Scientist: The target is a Streptomyces alpha-L-fucosidase C-terminal domain-containing protein: MAQLGDDVRFTVRPDKAFYIHSLTRPGAKLTVEAPVPVRAGDRVTMLGHDRPLTWTVSNGALVIDVPEAARRAGRHVWVFEVQWHG

The starting antibody Fv, numbered sequentially along each chain, is: VH: EVQLVQSGAEVKKPGESLKISCKGSGYSSDNYRIGWVRQMPGKGLEWMGDIFPLIDYPTYSEKFKVQVTISADKSISTAYLQWSSLKASDTAMYYCARRKVSVGLYPRGPFDYWGQGTLVTVSS VL: DIVMTQTPLSLSVTPGQPASISCRSSQSLVDSGGYTSLHWYLQKPGQSPQLLIYKVSNRASGVPDRFSGSGSGTDFTLKISRVEAEDVGVYYCSQMYDYSFTFGQGTKVEIK

Predicted complex (target, then binder):
Amino acid sequence: MAQLGDDVRFTVRPDKAFYIHSLTRPGAKLTVEAPVPVRAGDRVTMLGHDRPLTWTVSNGALVIDVPEAARRAGRHVWVFEVQWHG
Amino acid sequence: EVQLVQSGAEVKKPGESLKISCKGSGYSSDNYRIGWVRQMPGKGLEWMGDIFPLIDYPTYSEKFKVQVTISADKSISTAYLQWSSLKASDTAMYYCARRKVSVGLYPRGPFDYWGQGTLVTVSS
Amino acid sequence: DIVMTQTPLSLSVTPGQPASISCRSSQSLVDSGGYTSLHWYLQKPGQSPQLLIYKVSNRASGVPDRFSGSGSGTDFTLKISRVEAEDVGVYYCSQMYDYSFTFGQGTKVEIK
């Protein structure tokens, strides 16, 4: 399995959002090692997908559920927006 | 080549503040966390916490979370460890080390590169 | 916190002879994917720690093949098939399974 930096990139807009850029089609779950600044009720969305994605935090990792429609919506990159709470 | 260069040795008195630094080069800091590890004189290694510099967001060992502040300045590829009020018991060697952020894989990777260490001596 | 226990705490070895260091965790380090975040570091006298073995059995870049790691669950072993003078130092195992990373106490290896 590829390590981070092979096919995923991160960017940030301070006090706005943390962005995850997957350069390959993600599976049904995308896991990112915490700490990632999320709290209960925070939104996770994906570019080109109209509904917020469900997510959990488990053992220091953010786990994002990526439905089939979201996985199919990307072509070359899948961009996830995670609300920022510093 | 990957380098982590730490600030120089410090001699301080109890009650003084201190901020030490760890500057990374030779790699993209966007994909790595910087951890801080304490080694008291003649003792083993203790993880204090780490930080993902891209978002300036630290995680602390429970033992250290009220004793130190971990921060980062991504624009100069530098992580910091700081005390607001040093104690004699803070006398130790402090190392920084990098670790790749895990995505899609559960197993966490190791600290693969370490700084040279910063000796902090706190005495009256 | 997961307690990492190393045995022995000190070894005195004749050059060319094998050495073996045991590391035991207070709970299983096997994650839900079947992987184990157990790493070994060497701190040579007067130096920073350096990565030796990662994820139980993988040698870090530049580490000689006389070093090997093995184990599973709670019991792990670092072996040096033939100890050389440059292998002197303190060896630490470390778990990164739980996000409160811990190290073993260290095993000091000396040449006699």
């Amino acid at each position: 399995m590829a390590q981070l930096g092979d096919d995923v990139r991160f960017t940030v807009r301070p006090d706005k959002a943390f962005y995850i850029h997957s350069l390959t089609r993600p599976g049904a779950k995308l896991t990112v090692e915490a700490p990632v600044p999320v709290r209960a009720g925070d939104r996770v969305t994906m570019l080109g997908h109209d509904r917020p994605l469900t997510w959990t935090v488990s053992n220091g990792a953010l786990v994002i559920d990526v439905p089939e429609a979201a996985r199919r919506a990307g072509r070359h990159v899948w961009v996830f927006e995670v609300q920022w709470h510093g | 080549e990957v380098q982590l260069v730490q600030s120089g040795a410090e001699v301080k008195k109890p009650g003084e503040s201190l901020k030490i630094s760890c500057k990374g080069s030779g790699y993209s800091s966007d994909n790595y966390r910087i951890g801080w590890v304490r080694q008291m004189p003649g003792k083993g290694l203790e993880w204090m916490g780490d930080i993902f510099p891209l978002i300036d967001y630290p995680t602390y060992s429970e033992k250290f979370k009220v004793q130190v502040t971990i921060s980062a300045d991504k624009s100069i590829s530098t992580a910091y460890l700081q005390w607001s009020s040093l104690k004699a018991s803070d006398t130790a060697m402090y190392y920084c080390a990098r670790r790749k952020v895990s995505v899609g894989l559960y197993p966490r990777g190791p600290f693969d590169y370490w700084g040279q260490g910063t000796l902090v001596t706190v005495s009256s | 916190d997961i307690v990492m226990t190393q045995t022995p705490l000190s070894l005195s070895v004749t050059p060319g002879q094998p050495a073996s260091i045991s590391c035991r965790s207070s709970q299983s380090l096997v994650d839900s994917g079947g992987y184990t975040s157990l790493h070994w570091y060497l701190q040579k006298p007067g130096q920073s720690p350096q990565l030796l073995i990662y994820k139980v059995s993988n040698r870090a870049s530049g580490v000689p093949d006389r070093f090997s790691g093995s184990g599973s669950g709670t019991d792990f072993t670092l072996k040096i098939s033939r100890v050389e003078a440059e292998d002197v130092g303190v060896y630490y195992c470390s778990q990164m399974y739980d996000y409160s990373f811990t190290f073993g106490q260290g095993t000091k290896v000396e040449i006699k």

Colleague: All structures and binding outcomes here are computational predictions, not measurements.

Scientist: Step one combines heavy N31Q and R33L. N31 grazes target V8 and F10, while R33 rests against target P35. What happens?

Colleague: The pair is expected to enhance affinity and becomes the current lead. Q31 hydrogen-bonds to the backbone of target V8, and L33 covers both A34 and P35. Glutamine's reach and leucine's nonpolar surface may each contribute.

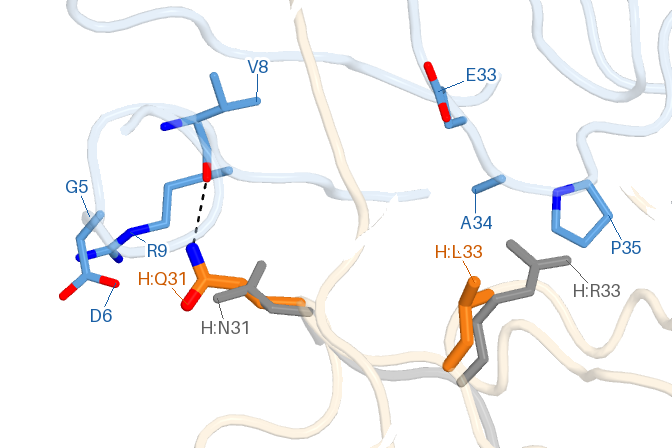
Heavy N31Q and R33L near target V8, A34 and P35, with old side chains gray, new ones orange and target residues blue. These views use one predicted model apiece and draw its polar contacts as dashes; some don't hold up in repeat predictions, and the text doesn't count them.

Scientist: What about heavy I55Y with P58Y? I55 touches target V12, F18 and W84, and P58 skims target P35.

Colleague: That is a far poorer predicted binder. No reliable bound arrangement emerges, so crowding by the two tyrosines is only a guess.

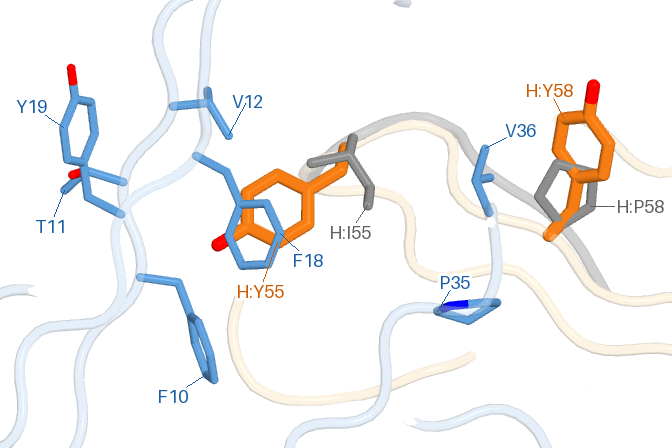
Heavy I55Y and P58Y near target V12, F18 and P35.

Scientist: And heavy F52N with Y106E? F52 lies against target F10, F18, A34 and P35, and Y106 against target A2.

Colleague: They are predicted to diminish binding sharply, and the antibody cannot be placed with confidence. Losing a ring from that hydrophobic patch is a plausible cause, but either substitution could be responsible.

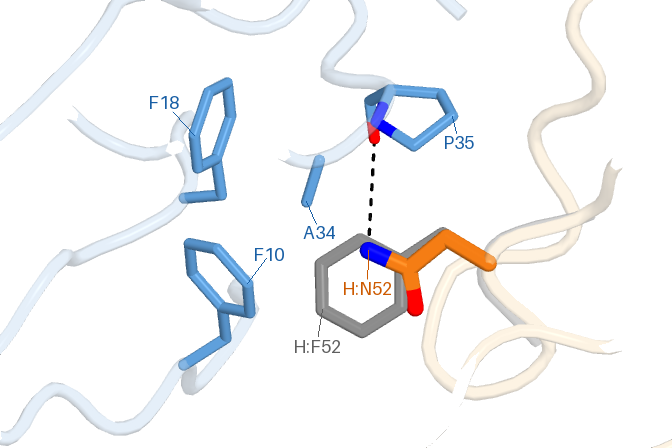
Heavy F52N beside target F10, F18, A34 and P35.

Scientist: Next come heavy I55V and G104S. I55 meets target V12, F18 and W84, and G104 shares a backbone hydrogen bond with target T31.

Colleague: This scores above the current lead, and both are kept. V55 trades target V12 for P37, and S104 retains the bond. Heavy F52 and T59 gain target V36 and P35 respectively, and heavy K100 forms a salt bridge with target D6. The smaller valine may let its loop settle closer, though serine's share is unknown.

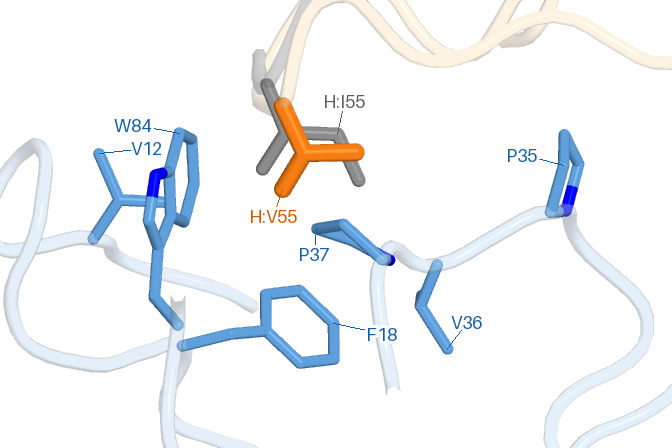
Heavy I55V among target V12, F18, P37 and W84.

Scientist: How do heavy L54I and light D98T fare? L54 spans target F10, T11, V12 and F18, while D98 hardly reaches target N59.

Colleague: Predicted binding is about the same, so neither is adopted. I54 loses target F18, T98 stays marginal, and light Y99 stops resting on target N59. A similarly sized hydrophobic side chain seems adequate at heavy 54.

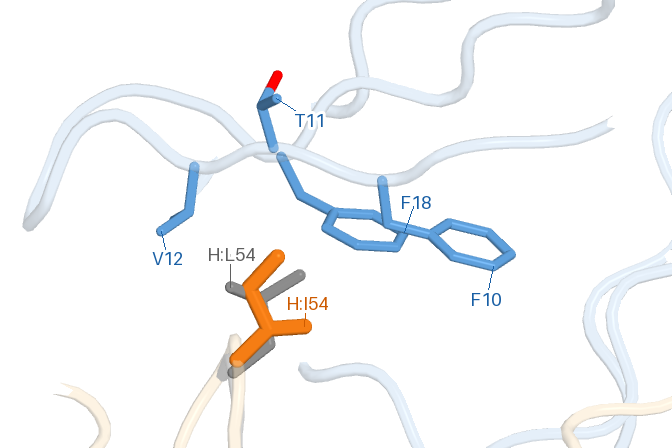
Heavy L54I beside target F10, T11, V12 and F18.

Scientist: Take heavy F52I with T59M. F52 now contacts target F10, F18 and A34 through V36, and T59 touches target P35.

Colleague: Expected affinity falls steeply. M59 keeps target P35, but I52 misses F18 and V36. Heavy Q31's hydrogen bond and K100's salt bridge vanish, though other bonds appear. Isoleucine probably cannot span the patch as a ring does, but methionine may also contribute.

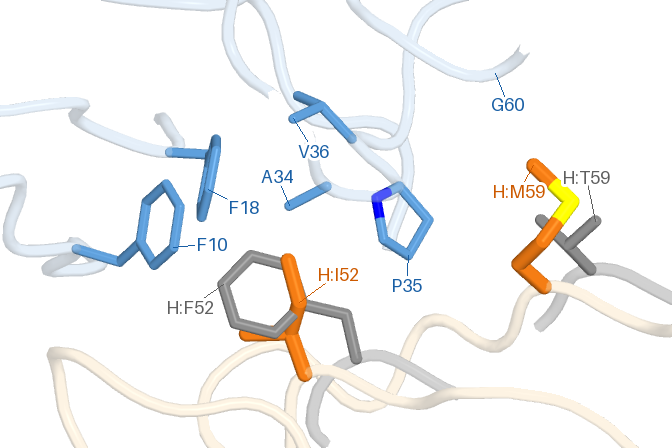
Heavy F52I and T59M near target F10, F18, P35 and V36.

Scientist: What of heavy L33Y alone, where leucine covers target A34 and P35?

Colleague: It is expected to hurt badly. Tyrosine meets target E33 instead, and heavy F52 loses target A34 and V36. With leucine also favored over arginine in the first pair, this spot appears to suit a compact nonpolar residue.

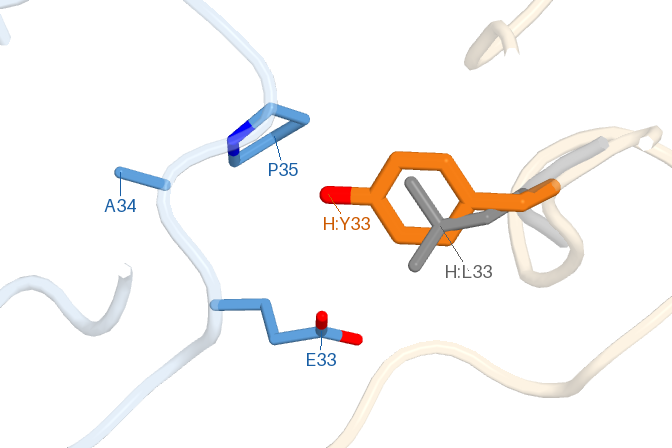
Heavy L33Y beside target E33, A34 and P35.

Scientist: And light Y99L? The tyrosine leans on target N59 and G60, its backbone bonding to N59.

Colleague: That scores level with the current lead, which stays. Leucine keeps only target G60, suggesting this position's N59 contacts are dispensable.

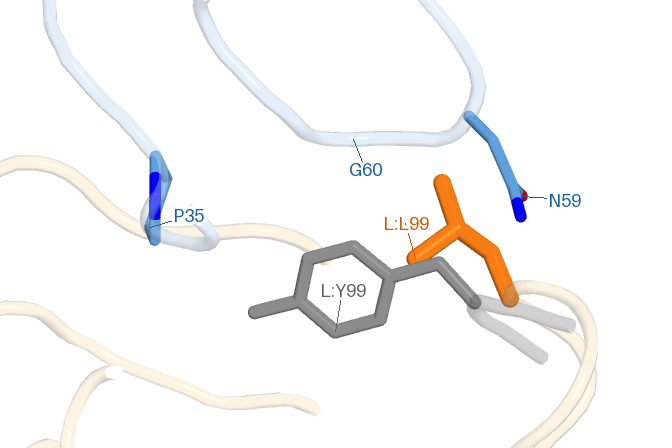
Light Y99L near target P35, N59 and G60.

Scientist: Heavy R108 lies against target E33, forms a salt bridge with it, and bonds to target N59's backbone. What does R108L do?

Colleague: It is expected to reduce affinity greatly. Leucine still touches target E33 but makes neither polar interaction, and light Y99 loses target N59. Arginine's charge and hydrogen bonding likely matter here.

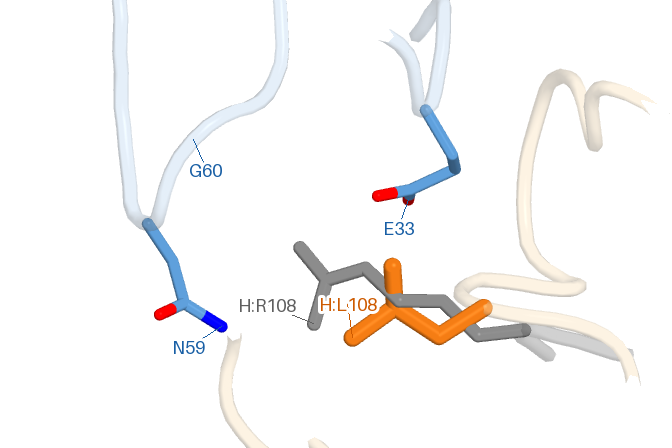
Heavy R108L beside target E33, N59 and G60.

Scientist: Suppose that arginine changes through heavy R108Y, together with Y106R. Y106 lies along target Q3 to G5, bonding to the Q3 and L4 backbones.

Colleague: The result scores far below the current lead. Y108 keeps the target E33 contact and N59 bond without the salt bridge. R106 abandons its old partners, its backbone bonding to target E33. The missing bridge again may matter, though it is not the only loss.

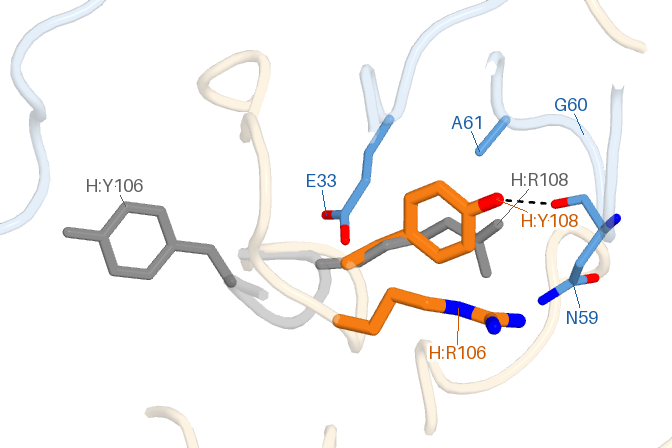
Heavy Y106R and R108Y near target E33 and N59, with the old binder overlaid on the new pose.

Scientist: How about heavy Y106F, at that same target Q3 to G5 stretch, with light D98H, where aspartate just brushes target N59?

Colleague: Little changes in predicted binding, and neither is kept. Lacking the hydroxyl, F106 loses both hydrogen bonds but still touches target L4 and G5. H98 meets and bonds to target N59. These effects may cancel, or both may be minor.

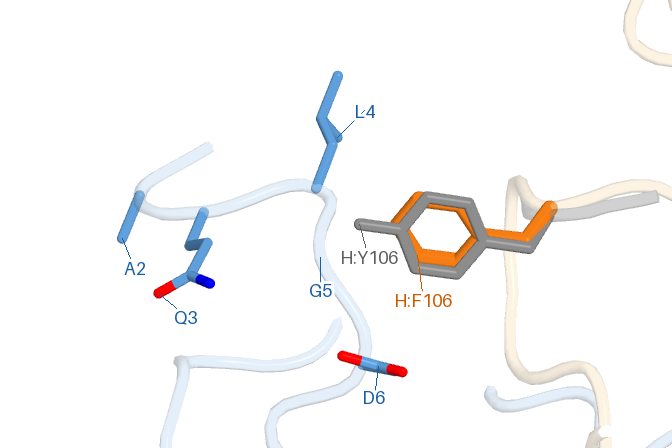
Heavy Y106F beside target Q3, L4 and G5.

Scientist: The next step is heavy G109I. The glycine makes no consistent target contact.

Colleague: It is predicted to boost binding and joins the current lead. Isoleucine has no steady contact either. Heavy R99 gains a salt bridge to target E33, and R108 another bond to target N59, while heavy S104 loses its bond to target T31. Replacing a flexible glycine may reshape or steady the loop.

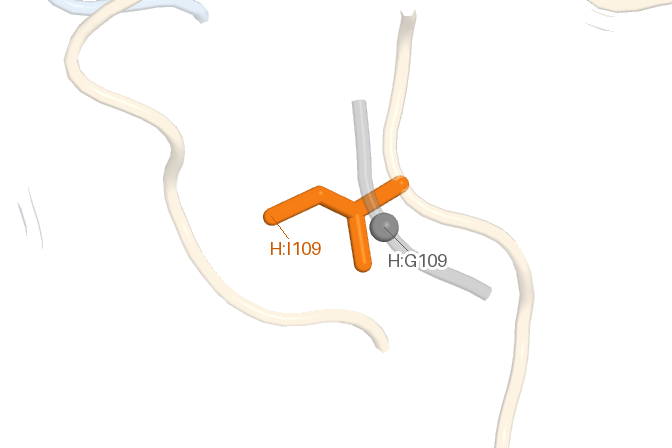
Heavy G109I, with no target residue close enough to draw.

Scientist: Heavy P53 also lacks a steady target contact. What does P53I bring?

Colleague: A poorer predicted binder. I53 stays off the target, and heavy Q31 gains a bond to target F10's backbone, so the contacts don't explain it. Proline may support the loop's shape.

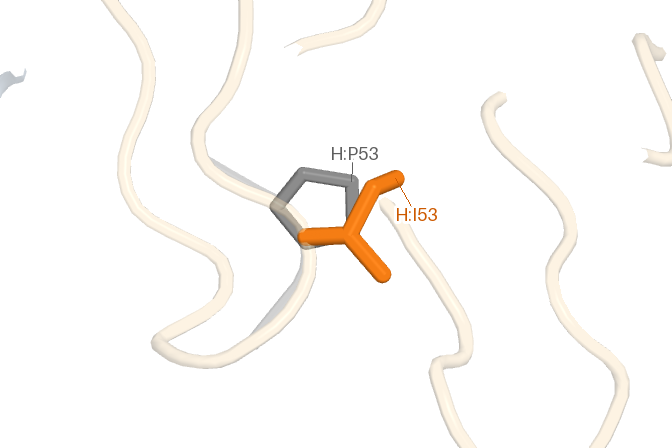
Heavy P53I, with no target residue within drawing range.

Scientist: And heavy F52Y with L54H? Both originals touch target F10 and F18, with F52 extending to A34 through V36, and L54 to T11 and V12.

Colleague: Together they are expected to hurt severely. Y52 loses target F10 and V36, H54 keeps only F10, bonding to its backbone, and heavy L33 leaves target A34 and P35. Polar groups probably fit this patch poorly, though neither substitution is tested alone.

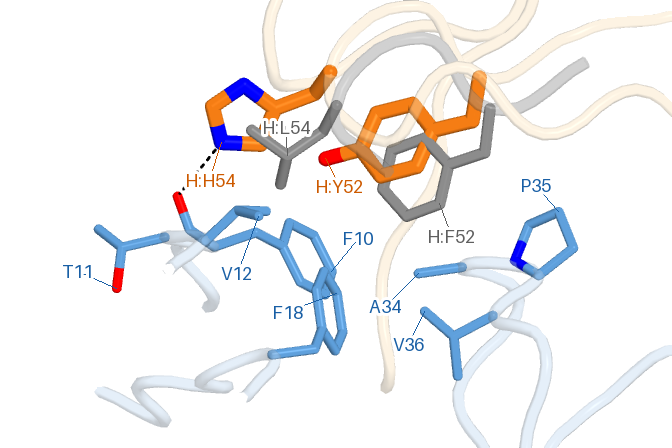
Heavy F52Y and L54H near target F10, V12, F18 and P35.

Scientist: What about heavy S102T with R108G? S102 pairs backbones with target E33, and R108 holds target E33 and N59.

Colleague: Predicted affinity drops markedly. T102 keeps its bond, but G108 offers only a backbone bond to target E33, and extra contacts from heavy V103 don't compensate. Losing arginine is the likelier cause, given R108L.

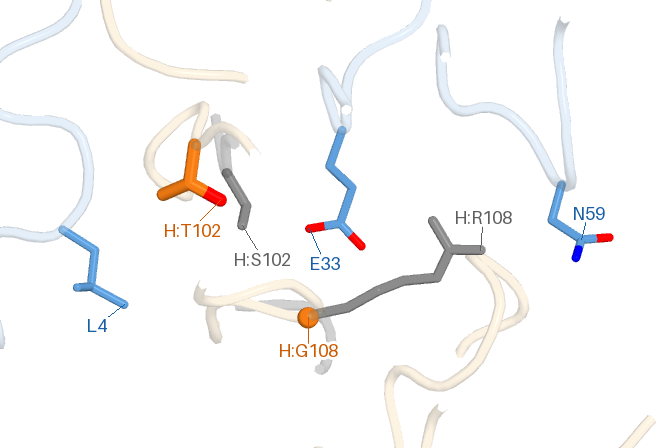
Heavy S102T and R108G near target L4, E33 and N59.

Scientist: Which design comes out best?

Colleague: The one carrying heavy N31Q, R33L, I55V, G104S and G109I, a far better predicted binder than the start, with a confidently modelled interface: VH: EVQLVQSGAEVKKPGESLKISCKGSGYSSDQYLIGWVRQMPGKGLEWMGDIFPLVDYPTYSEKFKVQVTISADKSISTAYLQWSSLKASDTAMYYCARRKVSVSLYPRIPFDYWGQGTLVTVSS VL: DIVMTQTPLSLSVTPGQPASISCRSSQSLVDSGGYTSLHWYLQKPGQSPQLLIYKVSNRASGVPDRFSGSGSGTDFTLKISRVEAEDVGVYYCSQMYDYSFTFGQGTKVEIK

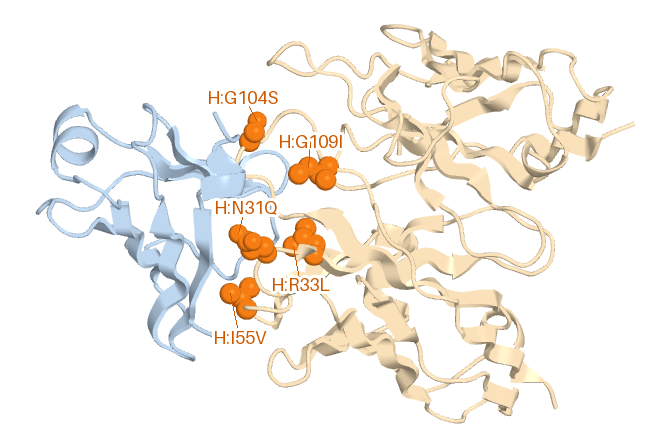
The final complex, with the target pale blue, the binder pale orange and substituted side chains as orange spheres.

Scientist: So what does this target want?

Colleague: The predictions favor closely fitted hydrophobic cover over target F10, F18, A34 to P37 and W84: phenylalanine at heavy 52, leucine at 33, leucine or isoleucine at 54 and valine at 55, flanked by Y57. They also favor arginine at heavy 108 to engage target E33 and N59, supported by heavy R99 and the S102 backbone. Away from the target, proline at heavy 53 and isoleucine at 109 are preferred, while light 98 and 99 tolerate some change. They argue against tyrosine at heavy 33, against removing the charge at 108 and, on evidence from paired substitutions, against a smaller or more polar residue at 52 or added bulk at 55 and 58.